Fitting a helical minibinder to a PatA-like domain

A largely nonpolar protein surface poses a problem of fit: a binder must cover its oily side chains closely without stranding the polar groups among them away from water. Here the target is a bacterial PatA-like N-terminal domain-containing protein, and the site combines helices rich in leucine, valine and alanine with a short strand and several charged residues. The binder is a 90-residue miniprotein that presents two helices to this surface. All structures and outcomes below are model predictions, untested by experiment.

Target sequence: MGEVLNLGRVQFGDVVARALKERWTGVLTIESPEHTFTEYVEFKGGSIAGFSSAERKMLLGEILTAGGHISHDDLNNAIRQQKEKGGRIGDILVEMGLITRQRLEEVLALHQMSVLAQCLSAKDSELVFEPDVTLDSKH

Starting binder sequence: DSFLYLRFVRELKEALESFLQGLKNNGAIESYDVEIKDSNGGGKYLVATIKFPEDEETDEELKRAALISIRELISKLNSAIPVAARFIAQ

The two are predicted to dock like this:
């Protein structure tokens, strides 16, 4: 079992170059500077094998309102309902009839990609590598 | 709207370029060029042209692993572009 590596603030491409050379197997965690979102990258034998994002709710509303699919008032009502009854904001928006399930899946995919793109470009994210862990073990 | 769509595609291109620049800085690749291309259906997608260092003996395994990683990232980025088109264009 390998040890967790705290890599500090380096660019993603630099870390992938190291992973290639050292043949990493495990999961790299990329944490935004204000801890607003997290991206996970799985490596197998030095190569990228997959991606996963922990961030779900704060950016979902921004994508939907900026795209004109719901109003700010609709979003505020959904957030209020979430605080009262729990659940995921996206599911609540579908239950309220404000978006379809298909629209929700599209927004979630775009959200995950926006997080990935930001992590790839940022120099200030914190990177931590955990050997011999898979994406399934992350929450 | 096409402004938001094109901005999104440009951001993905820049993210890919940032990743490739890191590989170049560390000697895994020699150079790169990323283009936004039009598909037959009118959508956009990213294409990267990669040049690897001309070192015969020590780099084939690293070159292959780099290619796999580059392909995985491009595939991920390109999978989002049609979704953005549908989401924005309605």
């Amino acid at each position: 079992m390998g040890e967790v590596l705290n890599l500090g603030r380096v660019q993603f491409g630099d870390v992938v170059a190291r992973a290639l050379k050292e043949r990493w197997t495990g999961v790299l965690t990329i944490e935004s500077p204000e801890h607003t979102f997290t991206e996970y990258v799985e490596f197998k034998g030095g190569s990228i094998a997959g991606f996963s994002s922990a961030e779900r709710k704060m950016l979902l509303g921004e994508i939907l309102t900026a795209g004109g699919h719901i109003s700010h008032d609709d979003l505020n009502n959904a957030i209020r309902q979430q605080k009262e009854k729990g659940g995921r904001i996206g599911d609540i928006l579908v239950e309220m009839g404000l978006i379809t399930r298909q629209r929700l899946e599209e927004v979630l995919a775009l959200h995950q990609m926006s997080v990935l793109a930001q992590c790839l470009s940022a120099k200030d994210s914190e990177l931590v590598f955990e050997p011999d862990v898979t994406l399934d073990s992350k929450h | 709207d096409s402004f938001l769509y094109l901005r999104f595609v440009r951001e993905l291109k820049e993210a890919l370029e940032s990743f490739l620049q890191g590989l170049k800085n560390n000697g895994a690749i020699e150079s790169y060029d990323v283009e936004i291309k039009d598909s037959n259906g009118g959508g956009k997608y990213l294409v990267a042209t990669i040049k690897f260092p001309e070192d015969e003996e020590t780099d084939e395994e690293l070159k292959r692993a780099a290619l796999i990683s580059i392909r995985e990232l491009i595939s991920k980025l390109n999978s989002a572009i049609p979704v953005a088109a549908r989401f924005i264009a309605q």

In the starting model, the binder's first helix runs from target Leu110 and Met113, past Leu120, to Val16 and Asp14. Its second helix passes the target strand at Ser47 to Phe51 and reaches a cluster around target Ile63. Each variant is made from the parent sequence, meaning the best design so far, and is compared with it.

1. Leu62Arg, Leu73Asn and Phe87Leu: a far worse binder, by prediction. Binder position 62 loses its packing against target Leu20, and Leu87 keeps none of the phenylalanine's contacts around target Ile63, Leu64 and Val107. Asn73 leaves target Phe51 and Leu120 and hydrogen-bonds to the backbone of target Gly46 and Ile48 as the binder shifts. The new polar contacts probably cannot repay the lost nonpolar packing, though no single replacement can be blamed. The parent sequence is kept.

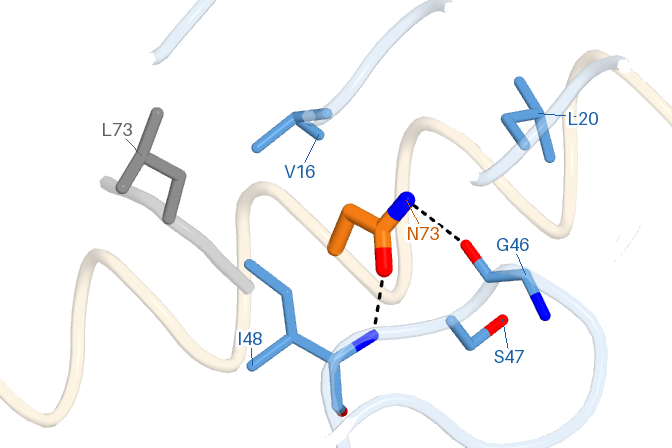
Leu73Asn near target Val16, Leu20, Gly46, Ser47 and Ile48, with the old binder laid onto the new pose, the old side chain gray, the new one orange and target residues blue. Dashes in these pictures mark polar contacts in a single prediction; the description keeps to bonds found in a majority of the models.

2. Against the parent sequence, Ala66Trp is predicted to give a poorer binder. The alanine only grazes target Leu20, whereas the tryptophan rests against it. Elsewhere, however, binder Leu23 parts from target Val16 and binder Ile68 from target Ser47. The bulky indole may win its own contact at the expense of the surrounding fit, and it is not retained.

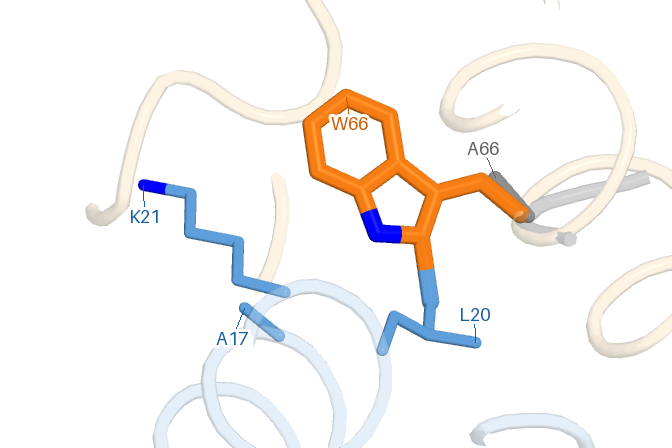
Ala66Trp beside target Ala17, Leu20 and Lys21.

3. Benchmarked against the parent sequence, the variant with Asn26Phe, Leu77Ile and Arg86Ala ranks far lower for predicted binding. In the parent, Asn26 hydrogen-bonds to target Asp14, Leu77 meets target Met113, and Arg86 forms a salt bridge with target Glu106. The variant cannot be placed reliably on the target, so its contacts are unknown. Removing the partners of two carboxylates is a plausible cause, and all three replacements are dropped.

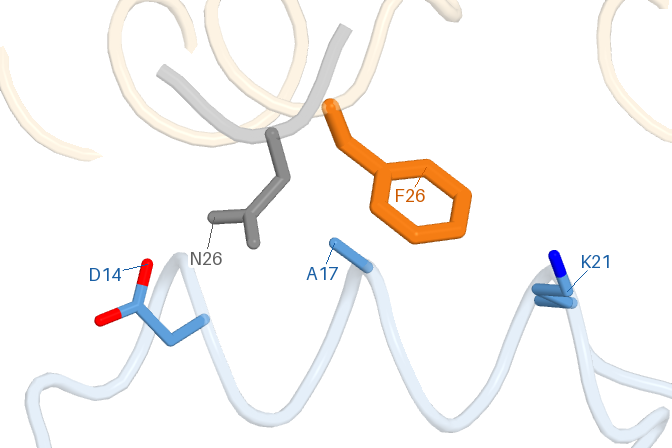
Asn26Phe with target Asp14, Ala17 and Lys21.

4. Ala15Leu: a much worse binder in the model. The alanine's methyl group, on the first helix, lies against target Ala117 and Leu120. With leucine there, no dependable bound arrangement emerges. Because this replacement is made alone, it suggests that the helices approach too closely here to accept a larger side chain comfortably. Alanine stays.

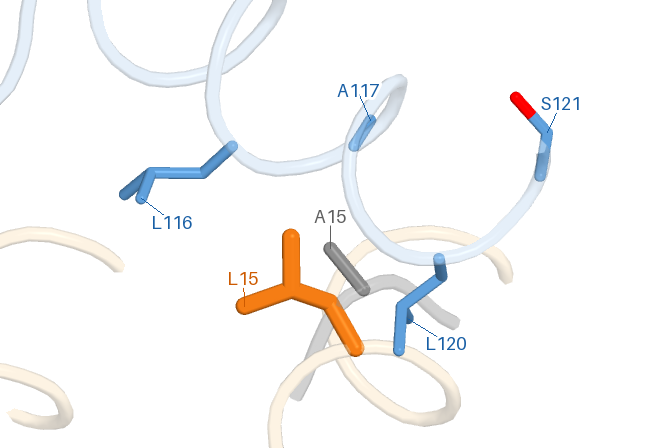
Ala15Leu with target Leu116, Ala117, Leu120 and Ser121.

5. Against the parent sequence, Leu12Trp, Leu62Val and Ser69Met are predicted to leave binding about the same. Trp12 keeps target Met113 and adds Leu110, while Val62 meets target Lys21 in place of Leu20. Met69 trades the serine's hydrogen bond to the backbone of target Ile48 for added packing against target Val16 and Leu20. Binder Leu23 meanwhile loses target Val16 and Ala17. Gains and losses may cancel, and the parent stands.

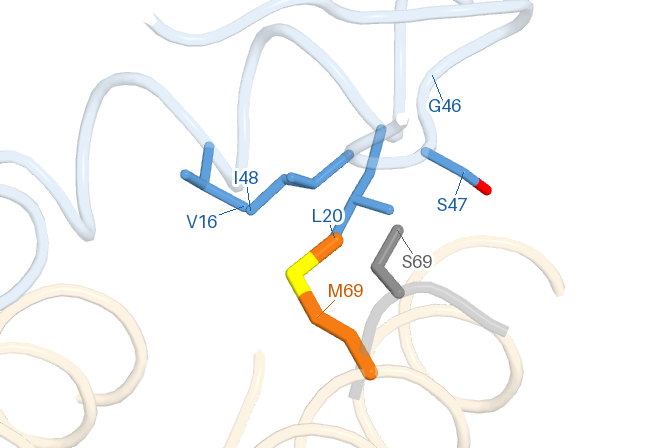
Ser69Met among target Val16, Leu20, Gly46, Ser47 and Ile48.

6. Compared with the parent sequence, the Ala65Asn variant ranks higher for predicted binding. The alanine, on the second helix, scarcely reaches target Leu20 and Ser47. Asparagine packs against both and against target Gly46, and it hydrogen-bonds to the backbone of target Gly45. A short amide seems well suited to this glycine loop, where no side chains shield the backbone. Contacts also move elsewhere: binder Tyr5 gains target Leu110 and Met113, while binder Lys76 and Leu77 leave that methionine. Ala65Asn is carried forward into the new parent sequence.

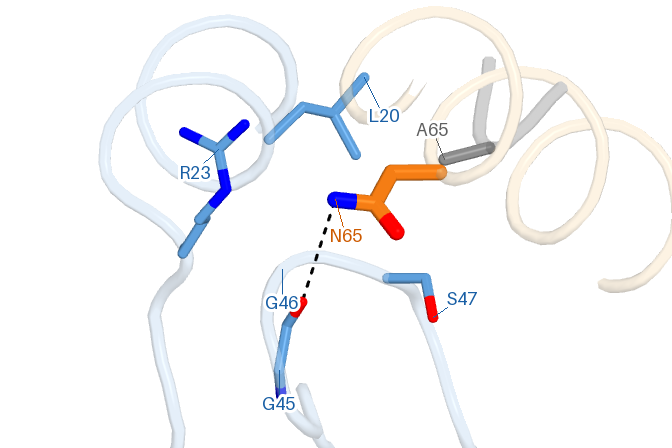
Ala65Asn with target Leu20, Arg23, Gly45, Gly46 and Ser47.

7. Val9Leu, Asp59Glu and Ala66Val: no appreciable change in predicted binding. The original residues only brush target Met113, Arg23 and Leu20, respectively. Leu9 and Glu59 make no lasting contact, and Val66 remains at the fringe of target Leu20. These positions appear peripheral enough to accept modest enlargement, although tryptophan at 66 is unfavorable. None of the three is kept.

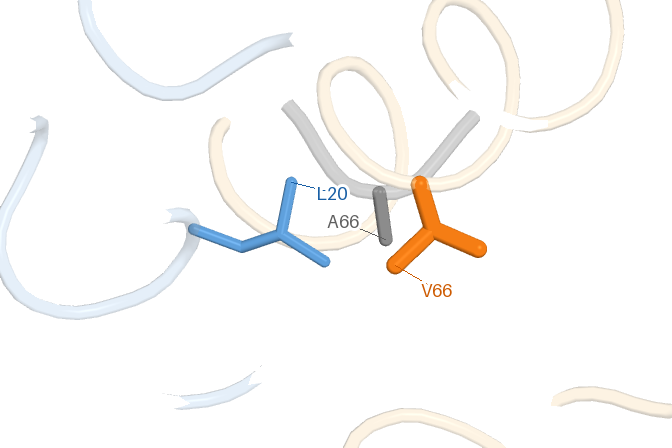
Ala66Val beside target Leu20.

8. Against the parent sequence, Glu61Ala is predicted to leave binding essentially unchanged. The glutamate forms a salt bridge with target Arg23, which alanine can only graze. An ion pair near solvent often contributes little, because water stabilizes the separated charges nearly as well, and that may be the case here. The parent keeps Glu61.

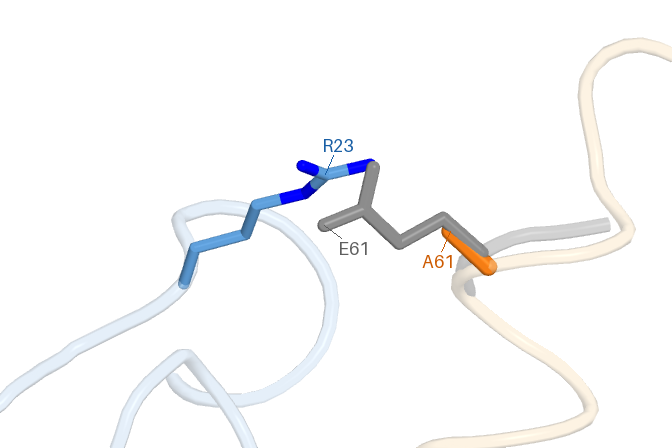
Glu61Ala beside target Arg23.

9. Benchmarked against the parent sequence, the Leu62Met variant ranks about equally for predicted binding. Leucine lies against target Leu20 and Lys21, whereas methionine retains only Lys21, and binder Asn65 also loses touch with target Leu20. The exact packing at this end of the second helix seems to matter little among similar nonpolar residues. Leucine remains.

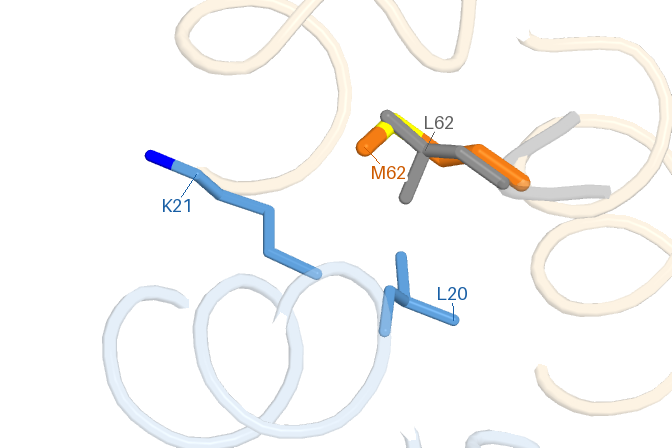
Leu62Met with target Leu20 and Lys21.

10. Glu11Asn, Leu12His and Leu73Trp: a far worse binder, as computed. In the parent, Glu11 hardly meets the target, but Leu12 covers target Met113, Leu116 and Ala117, and Leu73 sits against target Phe51 and Leu120. The model finds no trustworthy placement for the variant. A polar histidine on an oily patch and an oversized tryptophan are both possible causes, which this combination cannot separate. It is discarded.

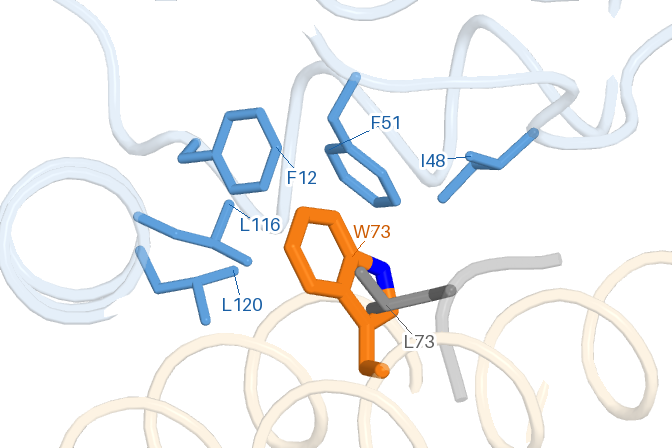
Leu73Trp with target Phe12, Ile48, Phe51, Leu116 and Leu120.

11. Against the parent sequence, Phe87Ile is expected to bind about as well. In this parent's model, Phe87 lies against target Glu105 and Glu106, away from the nonpolar cluster it occupies in the starting design. Isoleucine makes no persistent contact, while binder Ala80 gains one with target Gln112. The ring probably contributes little in this arrangement, so little is lost with it. Phe87 stays.

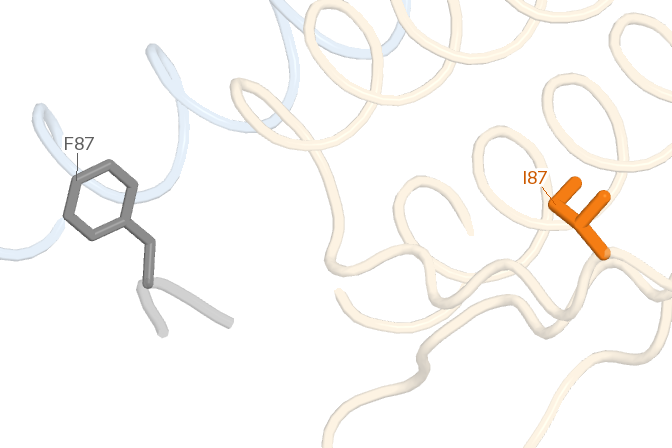
Phe87Ile, with the old binder laid onto the new pose and no target residue near enough to draw.

12. Set beside the parent sequence, the variant with Asp1Glu, Leu77Val and Ala84Arg ranks about level for predicted binding. Binder positions 1 and 84 go from glancing contacts to none that persist. Position 77 exchanges target Leu120 for Leu116, and binder Asn65 loses its packing with target Gly46. Trading one leucine partner for another plausibly preserves the nonpolar character of the contact. The parent is unchanged.

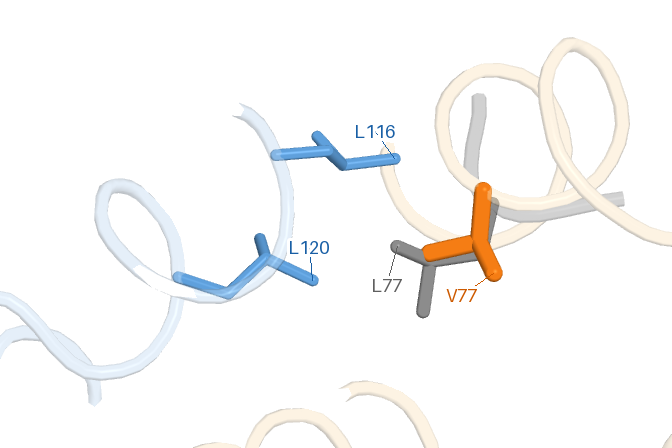
Leu77Val with target Leu116 and Leu120.

13. Leu12Ala: little or no change in predicted binding. Alanine keeps target Met113 but gives up Leu116 and Ala117, and binder Tyr5 loses target Leu110 and Met113. In return, binder Arg7 forms a salt bridge with target Glu62, binder Phe8 reaches target Ile63, and binder Glu11 hydrogen-bonds to target Ser114. The first helix appears able to compensate for the missing bulk. The replacement is not adopted.

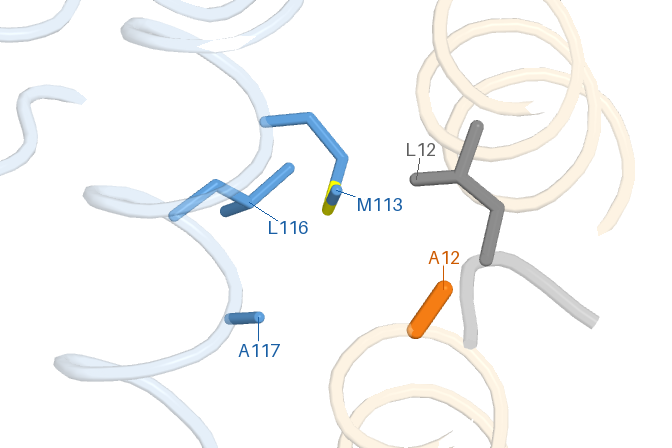
Leu12Ala with target Met113, Leu116 and Ala117.

14. Against the parent sequence, which now carries Asn65, Ala15Leu is predicted to give a poorer binder. This time the leucine is modelled against target Ala117 and Leu120, the same partners that alanine has. Farther along the helix, binder Tyr5 and Phe8 lose target Leu110, and Tyr5 also loses target Met113. The extra volume may lever that end of the helix away. Alanine is again retained.

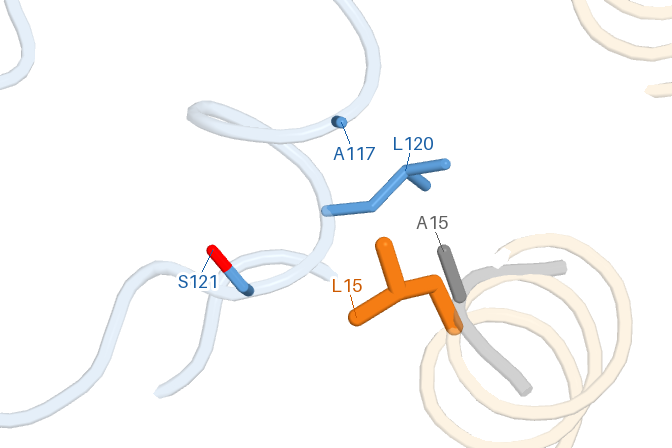
Ala15Leu near target Ala117, Leu120 and Ser121, with the old binder laid onto the new pose.

15. Benchmarked against the parent sequence, the Phe19Tyr variant ranks far lower for predicted binding. The phenylalanine nestles against target Phe12 and Val16. Tyrosine keeps target Val16 but exchanges Phe12 for Leu120, and the binder shifts, taking its Tyr5 off target Leu110 and Met113. Only a hydroxyl has been added, so the likely difficulty is housing a polar group in a close, nonpolar space. New contacts from binder Val83 and Phe87 evidently do not compensate, and Phe19 stays.

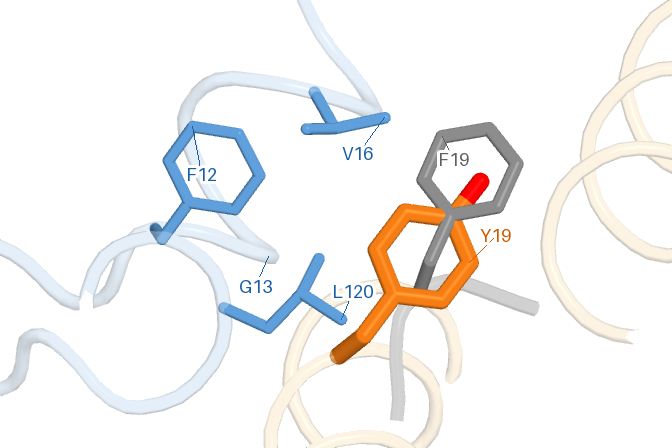
Phe19Tyr with target Phe12, Gly13, Val16 and Leu120.

16. Glu11Thr, Ala15Tyr and Ser18Gln: a much weaker binder, by prediction. In the parent, Glu11 skims target Ala117, Ala15 fits against target Ala117 and Leu120, and Ser18 hydrogen-bonds to target Gln11. The variant's position is too uncertain for contacts to be read. Crowding at binder position 15 would agree with both leucine variants there, although the other replacements may contribute. None is carried forward.

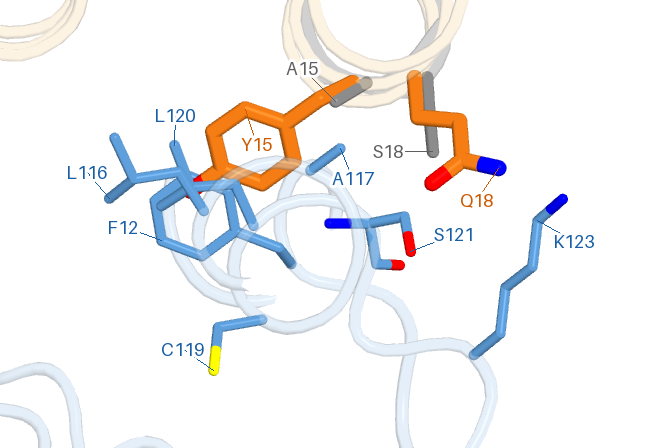
Ala15Tyr and Ser18Gln, with the variant laid onto the earlier design's pose, near target Phe12, Ala117, Leu120, Ser121 and Lys123.

17. Against the parent sequence, Tyr5Lys, Phe19Tyr and Glu61Arg are predicted to leave a far poorer binder. No reliable complex results, so any explanation rests on the parent's contacts. Lysine puts a charge where Tyr5 covers target Leu110 and Met113, and Arg61 would face the like charge of target Arg23. Phe19Tyr, beside target Phe12 and Val16, is very unfavorable alone and could suffice, leaving the cost of the other two unknown. The parent is kept.

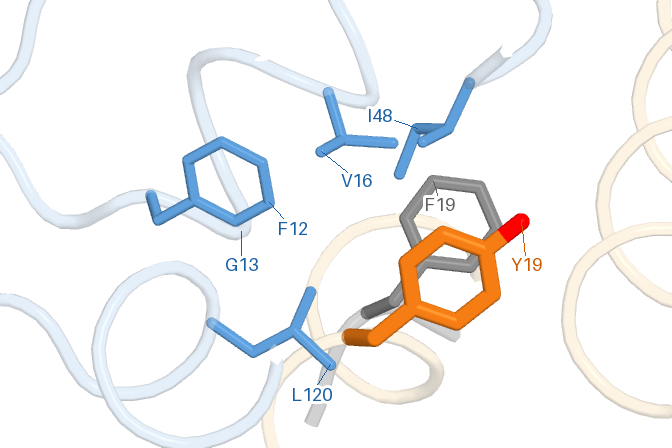
Phe19Tyr with target Phe12, Gly13, Val16, Ile48 and Leu120.

18. Compared with the parent sequence, the variant with Phe8Leu, Asn26His and Ala80Tyr ranks higher for predicted binding. Leu8 preserves the contacts with target Leu110, Met113 and Ser114. His26 keeps the hydrogen bond to target Asp14 and now packs against that residue too. Where Ala80 only skims target Met113 and Leu116, tyrosine spreads across target Ala109, Gln112 and Leu116. Nearby, binder Ile81 and Val83 gain contacts, though binder Leu73 loses target Leu120 and Lys76 loses target Leu116. Fuller coverage of this target helix is a reasonable explanation, but no replacement is isolated. All three are carried forward.

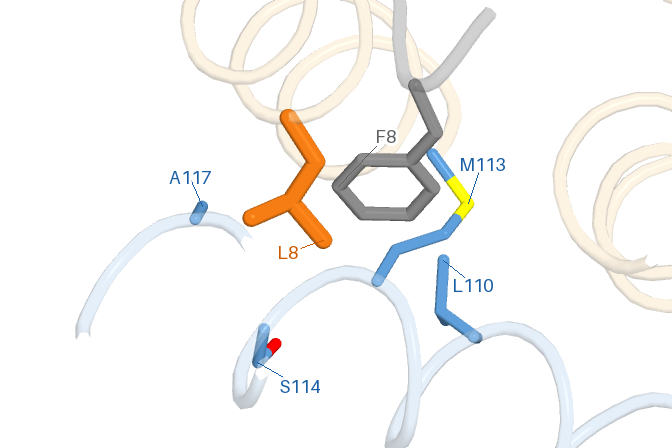
Phe8Leu with target Leu110, Met113, Ser114 and Ala117.

The best design overall combines Phe8Leu, Asn26His, Ala65Asn and Ala80Tyr. It ranks far above the starting design for predicted binding, and its interface is modelled with confidence.

Final binder sequence: DSFLYLRLVRELKEALESFLQGLKNHGAIESYDVEIKDSNGGGKYLVATIKFPEDEETDEELKRNALISIRELISKLNSYIPVAARFIAQ

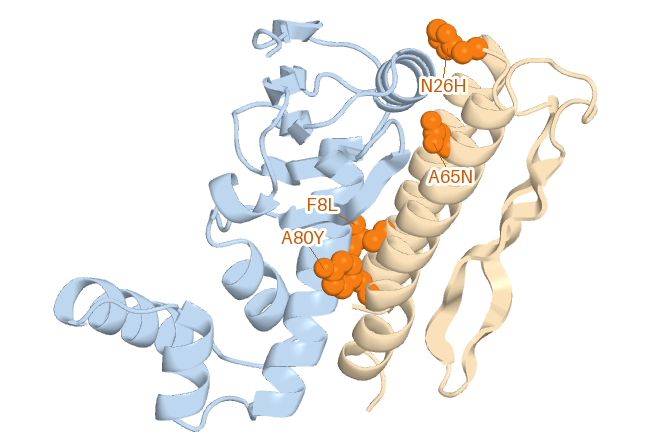
The final complex, with the target pale blue, the binder pale orange and the side chains that differ from the start as orange spheres.

For this target, the predictions favor a close nonpolar fit along the binder's first helix, most clearly a small alanine at 15 against target Leu120 and a phenylalanine at 19 against target Phe12 and Val16. Binder positions 5, 8 and 12 cover the patch around target Leu110 and Met113 with largely nonpolar side chains, with some latitude in size at 8 and 12. Both improved designs keep a hydrogen-bonding residue at 26 opposite target Asp14.

On the second helix, the predictions favor asparagine at 65 beside the target's glycine loop, the only replacement that helps when made alone, although its hydrogen bond to target Gly45 is not seen in the final model. With less direct support, they favor Leu73 against target Phe51, Tyr80 across target Ala109 to Leu116, and Arg86 paired with target Glu106. Binder Phe87 returns to the cluster around target Ile63 in the final model, but its value may depend on the pose, and the salt bridge from Glu61 appears dispensable. The predictions argue against bulk at 15, a hydroxyl at 19 and tryptophan at 66, and, more tentatively, against polar or oversized residues at 73.